Side-chain replacements in a nanobody designed against profilin-4

The target was profilin-4 isoform X2 from Clupeocephala, possibly a single domain of it. The site was a mostly helical surface, with an adjoining strand and loop residues.

Target sequence: MDSCPLITDTLTTGKLKAQITHQEAQMFIDAFKYLTIIREQGIFFDEKAFTCVRADRNSIYCKCGDNGLILVKTALFVIVATYNENMYPSVCVEASEKLAEYLREKGK

Starting nanobody (VHH) sequence: QVQLVESGGGLVQAGGSLRLSCAASGSSISDYAMGWYRQAPGKQRELVAAISLSGETDYADSVKGRFTLSRDNAKNTVYLQMNSLKPEDTAVYYCNVIFNLRYWGQGTQVTVSS

Here is the predicted structure of the unmutated complex.
């Protein structure tokens, strides 16, 4: 079973998924606006303090032990994915980035 | 556990100034990026000012040039100086640890009359 669940959300209020709160969705959007801060502070999510491994305009990768949080931004979406100890981080990163590229090709 | 208490709000005429304080207890803020948020009636809470560990600041476009955020780590406090206030600045103002968002206090009401 794939242990890299993807949670897709929009930058608009009309597409928010029920698996994260509005506050959490806005926090993920804000992370892309304040890259210096996310690089320094990391992000608290799912009861874990994730540290930032990498952040740029399109992608933010964070870790807490064997758990990971991956954010990938497109024009209309922020893809949110997590992984745990049962999955290689590279598999989750690749899946998230491939989905983002597909969305960008569709103008999304 | 961090507890954050906002103060300094009030009623002020347009063009006026207020200085908000966010006093922290339970833990030192010196290791955290801090932010001020505001929530106007019927609107979602928005981040308006942020200050990094190193003291670098960033602001929402709507307040840039009018608001100044600073920190005093020795007093475990952050300050928001609000100048040239406009009626659209009317809101409850909250501080929090940026990208953590677990420590909301009661906020402090700012009301700007025309």
């Amino acid at each position: 079973m794939d242990s890299c669940p993807l949670i897709t959300d929009t930058l608009t209020t009309g597409k928010l998924k029920a698996q994260i709160t509005h506050q959490e969705a806005q926090m993920f959007i804000d992370a892309f606006k304040y890259l210096t801060i996310i690089r320094e502070q990391g992000i608290f999510f799912d009861e874990k303090a994730f540290t930032c491994v990498r952040a740029d305009r399109n992608s933010i990768y964070c870790k807490c032990g064997d758990n990971g949080l991956i954010l990938v931004k497109t024009a209309l979406f922020v893809i949110v994915a997590t992984y745990n100890e049962n999955m290689y981080p590279s598999v989750c990163v690749e899946a998230s980035e491939k989905l983002a590229e597909y969305l960008r090709e569709k103008g999304k | 556990q961090v507890q954050l208490v906002e103060s300094g709000g009030g009623l002020v005429q347009a063009g006026g100034s207020l200085r908000l304080s966010c006093a922290a207890s339970g833990s030192s803020i010196s290791d955290y990026a801090m932010g001020w948020y505001r929530q106007a009636p019927g609107k979602q809470r928005e981040l308006v000012a942020a200050i990094s560990l190193s003291g670098e600041t960033d602001y929402a476009d709507s307040v840039k040039g009018r608001f100044t955020l600073s920190r005093d780590n020795a007093k475990n406090t952050v300050y928001l100086q609000m100048n040239s206030l406009k009626p659209e600045d009317t809101a409850v103002y909250y501080c929090n640890v940026i990208f953590n968002l677990r420590y909301w206090g009661q906020g402090t009401q700012v009301t700007v009359s025309s």

All structures were computed, and every statement about binding rests on a prediction for the interface rather than a measurement. Residues were numbered sequentially along each chain, not by an antibody scheme. Each round altered the best design so far, called the parent sequence, and was compared with it.

Round 1 changed Leu101 to Trp in the binder's CDR3, where leucine lay against target Gln23 and Met27. Predicted affinity fell sharply. Tryptophan kept the contact with Met27 but lost Gln23, and new contacts from binder Ile98 and Phe99 did not compensate. The rigid indole was probably too bulky for a space that suited leucine.

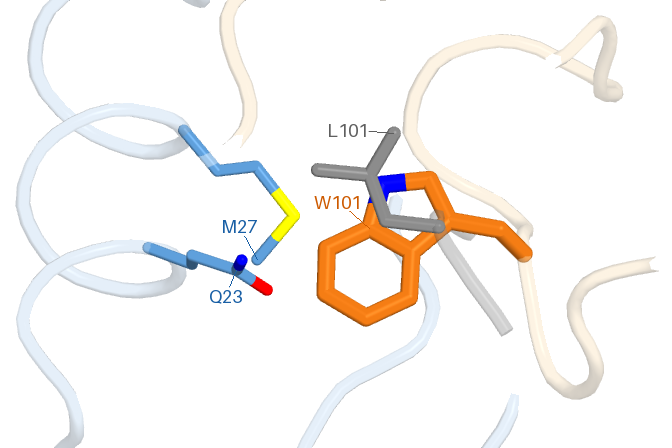
Leu101 to Trp is shown beside target Gln23 and Met27, with the old side chain gray, the new one orange and target residues blue. The close-ups each come from a single predicted structure, whose polar contacts are dashed; the text counts only contacts that most of the models share.

In round 2, the replacement was Ser54 to Lys in CDR2, where serine only grazed target Glu40. Predicted affinity was essentially unchanged, and the parent sequence was retained. Lysine also only grazed Glu40 and formed no salt bridge, suggesting that a positive charge here was poorly placed to pair with it.

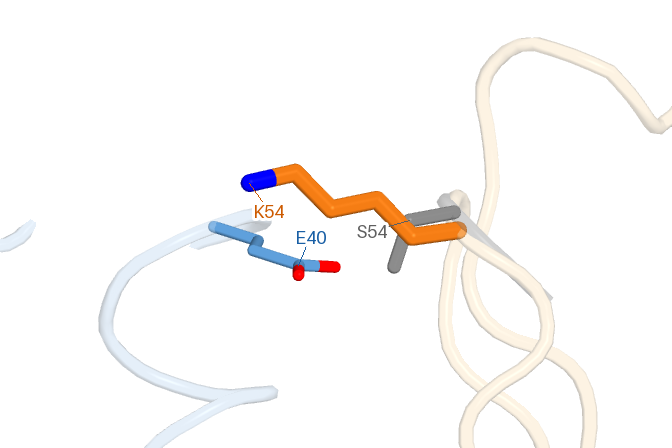
Ser54 to Lys is shown with target Glu40.

Round 3 changed the neighboring Leu53 to Arg. Leucine had rested against target Glu40 and made a backbone hydrogen bond to it. Predicted affinity rose, and Arg53 entered the parent sequence. Arginine preserved both interactions and added a salt bridge with Glu40. Its long aliphatic stem probably stood in for leucine while its charged tip complemented the carboxylate.

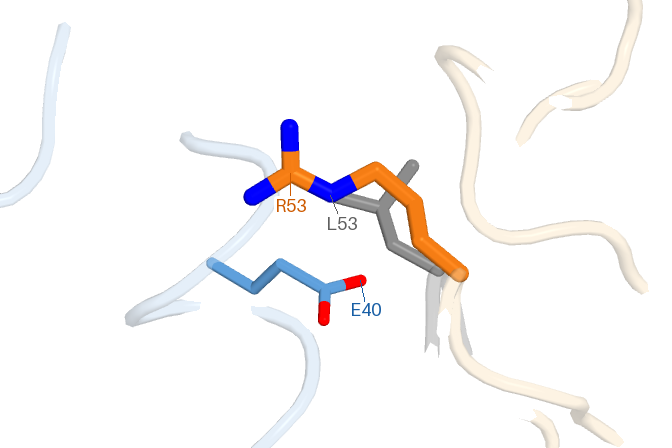
Leu53 to Arg is shown with target Glu40.

Round 4 tested Ile98 to Gly in CDR3, where isoleucine packed against target Ile37. Predicted affinity was much lower. Glycine made only marginal contact with target Ile37 and Gln41, although binder Leu47 and Ala60 gained backbone hydrogen bonds to target Tyr34, and binder Ala50 met Ile37. Removing the side chain altogether may have made the backbone too flexible next to binder Phe99.

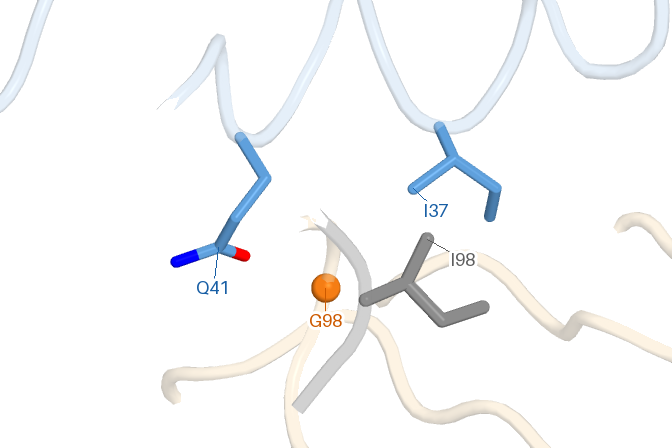
Ile98 to Gly is shown near target Ile37 and Gln41.

Round 5 combined Ser54 to Thr with Leu101 to Trp. In the parent sequence, the serine brushed target Glu40, and the leucine contacted target Gln23, Glu24 and Met27. The pair lowered predicted affinity greatly. The variant could not be placed reliably on the target. Trp101 was the likelier cause, given round 1, although the effect of Thr54 was not isolated.

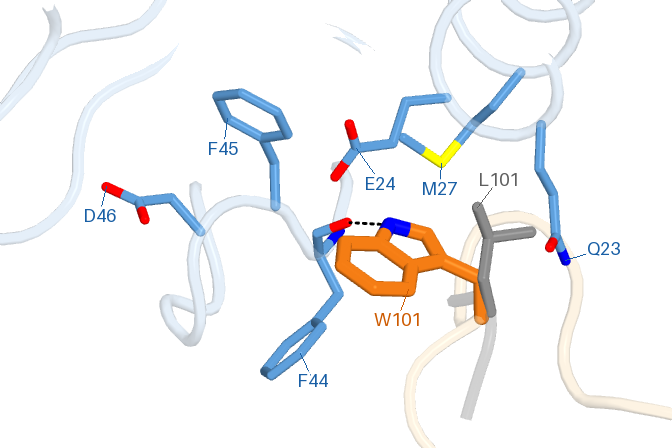
Leu101 to Trp is shown among target Gln23, Glu24, Met27 and Phe44.

Round 6 paired Ala50 to Trp in CDR2 with Arg102 to Trp in CDR3. The alanine had touched target Tyr34, and the arginine had lain against target Phe44. Predicted affinity fell steeply. No dependable binding geometry emerged, so new contacts could not be assigned. Either large ring might have crowded the interface.

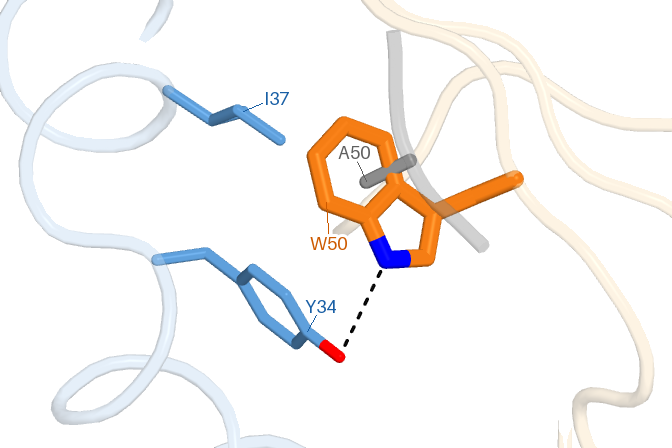
Ala50 to Trp is shown with target Tyr34 and Ile37.

The replacements in round 7 were Ala33 to Ser in CDR1 and Arg102 to Lys. The alanine contacted target Ile37 and made a backbone hydrogen bond to target Gln41, while the arginine contacted target Phe44. Predicted affinity was lower. Serine kept the backbone bond and exchanged the Ile37 contact for packing and further hydrogen bonding with Gln41, and lysine still met Phe44. Binder Arg53, however, lost its salt bridge to target Glu40. That loss may have outweighed the gains, but it could not be traced to either replacement alone.

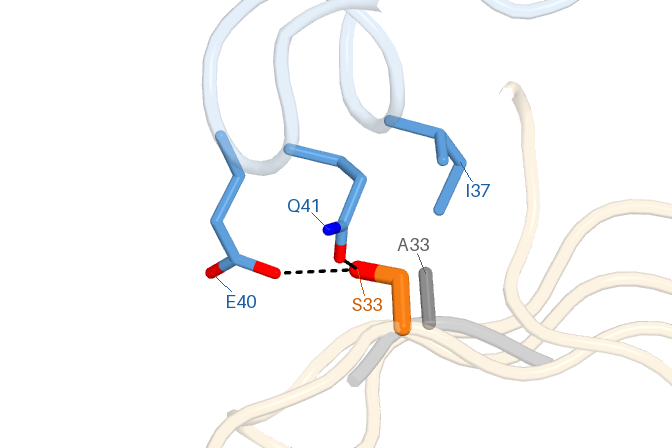
Ala33 to Ser is shown with target Ile37, Glu40 and Gln41.

Round 8 changed Phe99 to Leu and Arg102 to Leu, both in CDR3. The phenylalanine sat among target Met27, Asp30, Ala31, Ile37, Ile38 and Ile43. Its backbone was hydrogen bonded to that of target Phe44, the residue that the arginine also touched. A large fall in predicted affinity followed, and the binding mode became uncertain. Leucine plausibly underfilled the largely hydrophobic pocket around the ring, though losing the arginine may also have mattered.

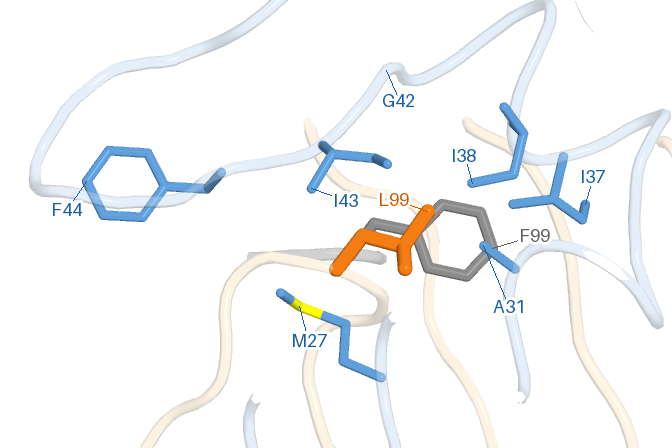
Phe99 to Leu is shown among target Met27, Ala31, Ile37, Ile38, Ile43 and Phe44.

Round 9 introduced Tyr32 to Asn in CDR1 and Ser52 to Thr in CDR2. The tyrosine had only skimmed target Gln41, as the serine had target Ile37 and Glu40. Predicted affinity was higher, and both replacements were carried forward alongside Arg53. Asn32 formed a hydrogen bond to Gln41, Thr52 packed against Glu40, and binder Ala50 gained contact with Ile37. A compact amide and an added methyl group may have tightened the fit, but their contributions were not separated.

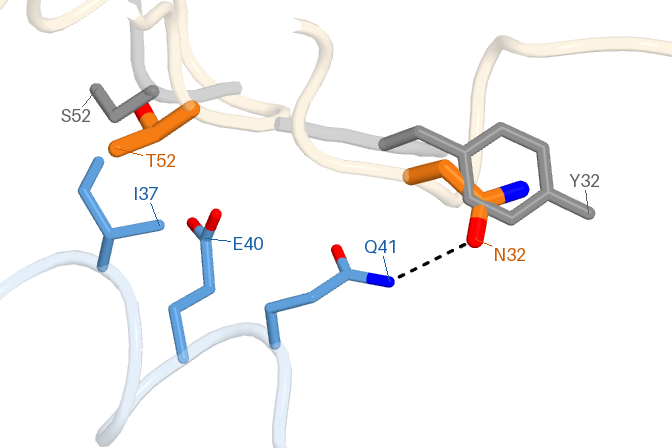
Ser52 to Thr and Tyr32 to Asn are shown with target Ile37, Glu40 and Gln41.

In round 10, Ala33 to Glu accompanied Phe99 to Leu. The alanine lay against target Gln41 and made a backbone hydrogen bond to it, while the phenylalanine filled its hydrophobic pocket. Predicted affinity fell far below that of the parent sequence. The modelled complex was too uncertain to interpret. An underfilled pocket was again plausible, as was a poor fit for charged glutamate in alanine's place.

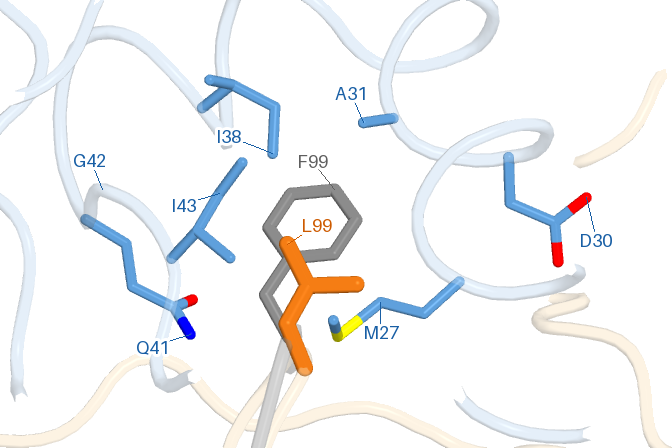
Phe99 to Leu is shown with target Met27, Asp30, Ala31, Ile38, Gln41 and Ile43.

Round 11 made the single replacement Phe99 to Asp, removing the ring that contacted target Met27, Ile37, Ile38, Ile43 and their neighbors. The variant had far lower predicted affinity and no reliable orientation on the target. Burying a short carboxylate among nonpolar side chains, close to target Asp30, would probably be costly as well as sacrificing the ring's packing.

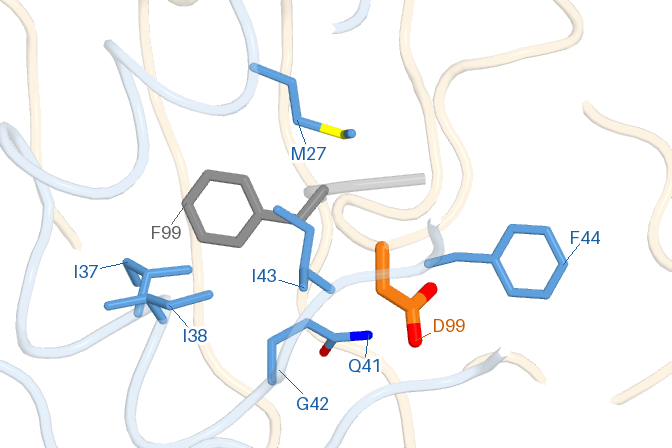
Phe99 to Asp, laid onto the pose of the parent sequence, is shown with target Met27, Ile37, Ile38, Ile43 and Phe44.

Round 12 changed Asp58 to Leu in CDR2, where aspartate rested against target Tyr34. Predicted affinity fell. Leucine reached both Tyr34 and target Ile37, and binder Trp104 gained a hydrogen bond to target Gln23. However, binder Ala50 lost Ile37 and binder Thr52 lost target Glu40. The new hydrophobic contact may have displaced existing CDR2 packing instead of adding to it.

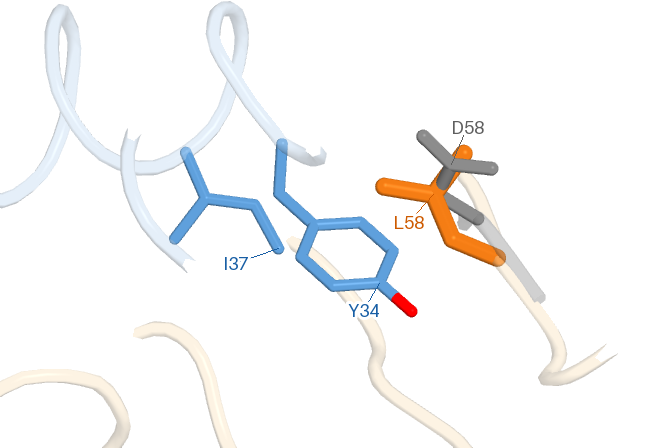
Asp58 to Leu is shown beside target Tyr34 and Ile37.

Round 13 combined Phe99 to Leu with Arg102 to Gly, altering the ring in the target's pocket and a side chain lying on target Phe44. Predicted affinity fell markedly, and the binder's position could not be established. Glycine may have loosened CDR3. All three Leu99 variants had fared similarly, which pointed to the shared replacement, although it was never tested alone.

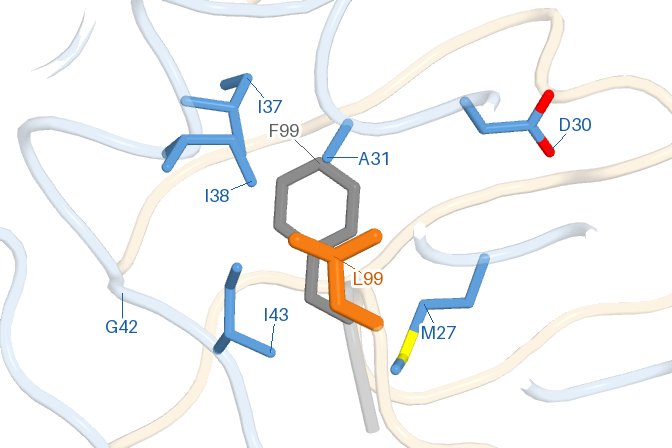
Phe99 to Leu is shown among target Met27, Asp30, Ala31, Ile37, Ile38 and Ile43.

Round 14 tested Thr52 to Glu, at a position that packed against target Glu40. Predicted affinity stayed about level, so Thr52 was kept. Glutamate contacted target Ile37 instead, and binder Asp58 gained a salt bridge to target Lys33 and a hydrogen bond to target Tyr34. Losses included the hydrogen bond from binder Asn32 to target Gln41 and the contact of binder Ala50 with Ile37. These changes appeared to offset one another.

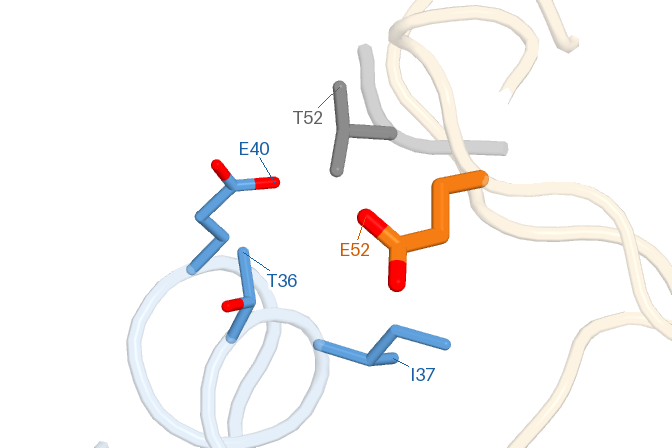
Thr52 to Glu is shown with target Thr36, Ile37 and Glu40.

In round 15, the reversion Asn32 to Tyr was paired with Glu56 to Asn in CDR2. Asn32 had been hydrogen bonded to target Gln41, whereas Glu56 scarcely reached target Thr36. Predicted affinity was much lower. Tyrosine packed against Gln41 without the hydrogen bond, Asn56 made no consistent contact, and binder Arg53 lost all its interactions with target Glu40. That disruption probably explained much of the fall, but either replacement could have caused it.

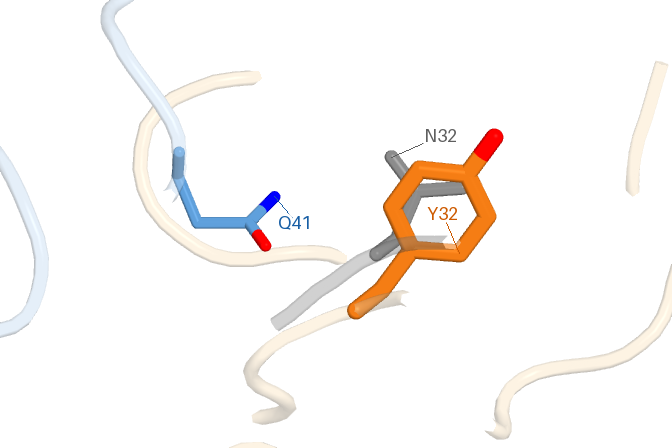
Asn32 to Tyr is shown with target Gln41.

Round 16 changed Asn32 to Arg alone, again replacing the amide that bonded to target Gln41. This lowered predicted affinity. Arginine made only glancing contact with Gln41, binder Ala33 shifted its packing to target Ile37, and binder Ala50 and Thr52 lost contacts. As with tyrosine, a large side chain seemed to suit this position less well than a short polar one.

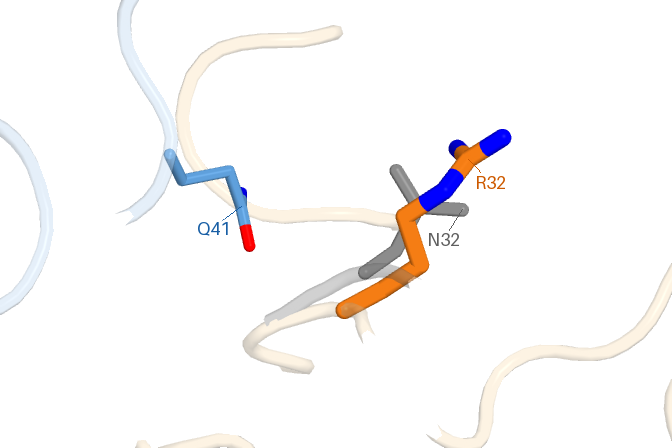
Asn32 to Arg is shown with target Gln41.

Round 17 tested Ile98 to Ala, shortening the CDR3 side chain that lay against target Ile37. Predicted affinity rose, and the replacement was kept. Alanine only lightly touched target Ile37, Gln41 and Gly42, so its own contacts did not explain the rise. In the binder framework, however, Gln44 gained packing against target Gln23 and Gln26 and a hydrogen bond to the Gln23 backbone. The smaller residue may have let the nanobody settle differently while preserving the backbone restraint that glycine lacked.

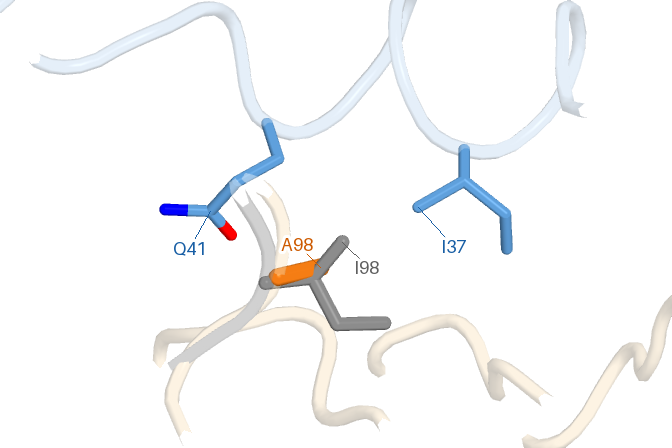
Ile98 to Ala is shown near target Ile37 and Gln41.

The round 17 variant was the best design overall, with far higher predicted affinity than the starting nanobody. It carried Tyr32 to Asn, Ser52 to Thr, Leu53 to Arg and Ile98 to Ala.

Final sequence: QVQLVESGGGLVQAGGSLRLSCAASGSSISDNAMGWYRQAPGKQRELVAAITRSGETDYADSVKGRFTLSRDNAKNTVYLQMNSLKPEDTAVYYCNVAFNLRYWGQGTQVTVSS

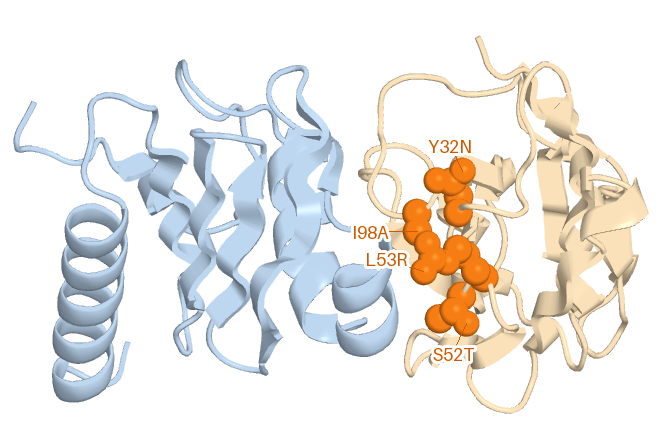
The final complex is shown with the target pale blue, the binder pale orange and the side chains that differ from the start as orange spheres.

Overall, the predictions favored an interface centered on binder Phe99, with its aromatic ring in the pocket lined by target Met27, Ala31, Ile37, Ile38 and Ile43 and its backbone paired with target Phe44. Beside it, they favored leucine at binder position 101 against target Met27, and alanine at 98. Arg102 remained on target Phe44, though it was never varied alone. In the polar part of the site, they favored arginine at binder position 53 to pair with target Glu40, and a short amide at 32 facing target Gln41. Binder Ala33, Ala50 and Asp58 supplied further contacts, as did framework residues along target Gln23, Asp30 and Tyr34, while lysine at 54 and glutamate at 52 were tolerated without benefit. The predictions disfavored aspartate and probably leucine at binder position 99, tryptophan at 101, glycine at 98, large residues at 32 and leucine at 58.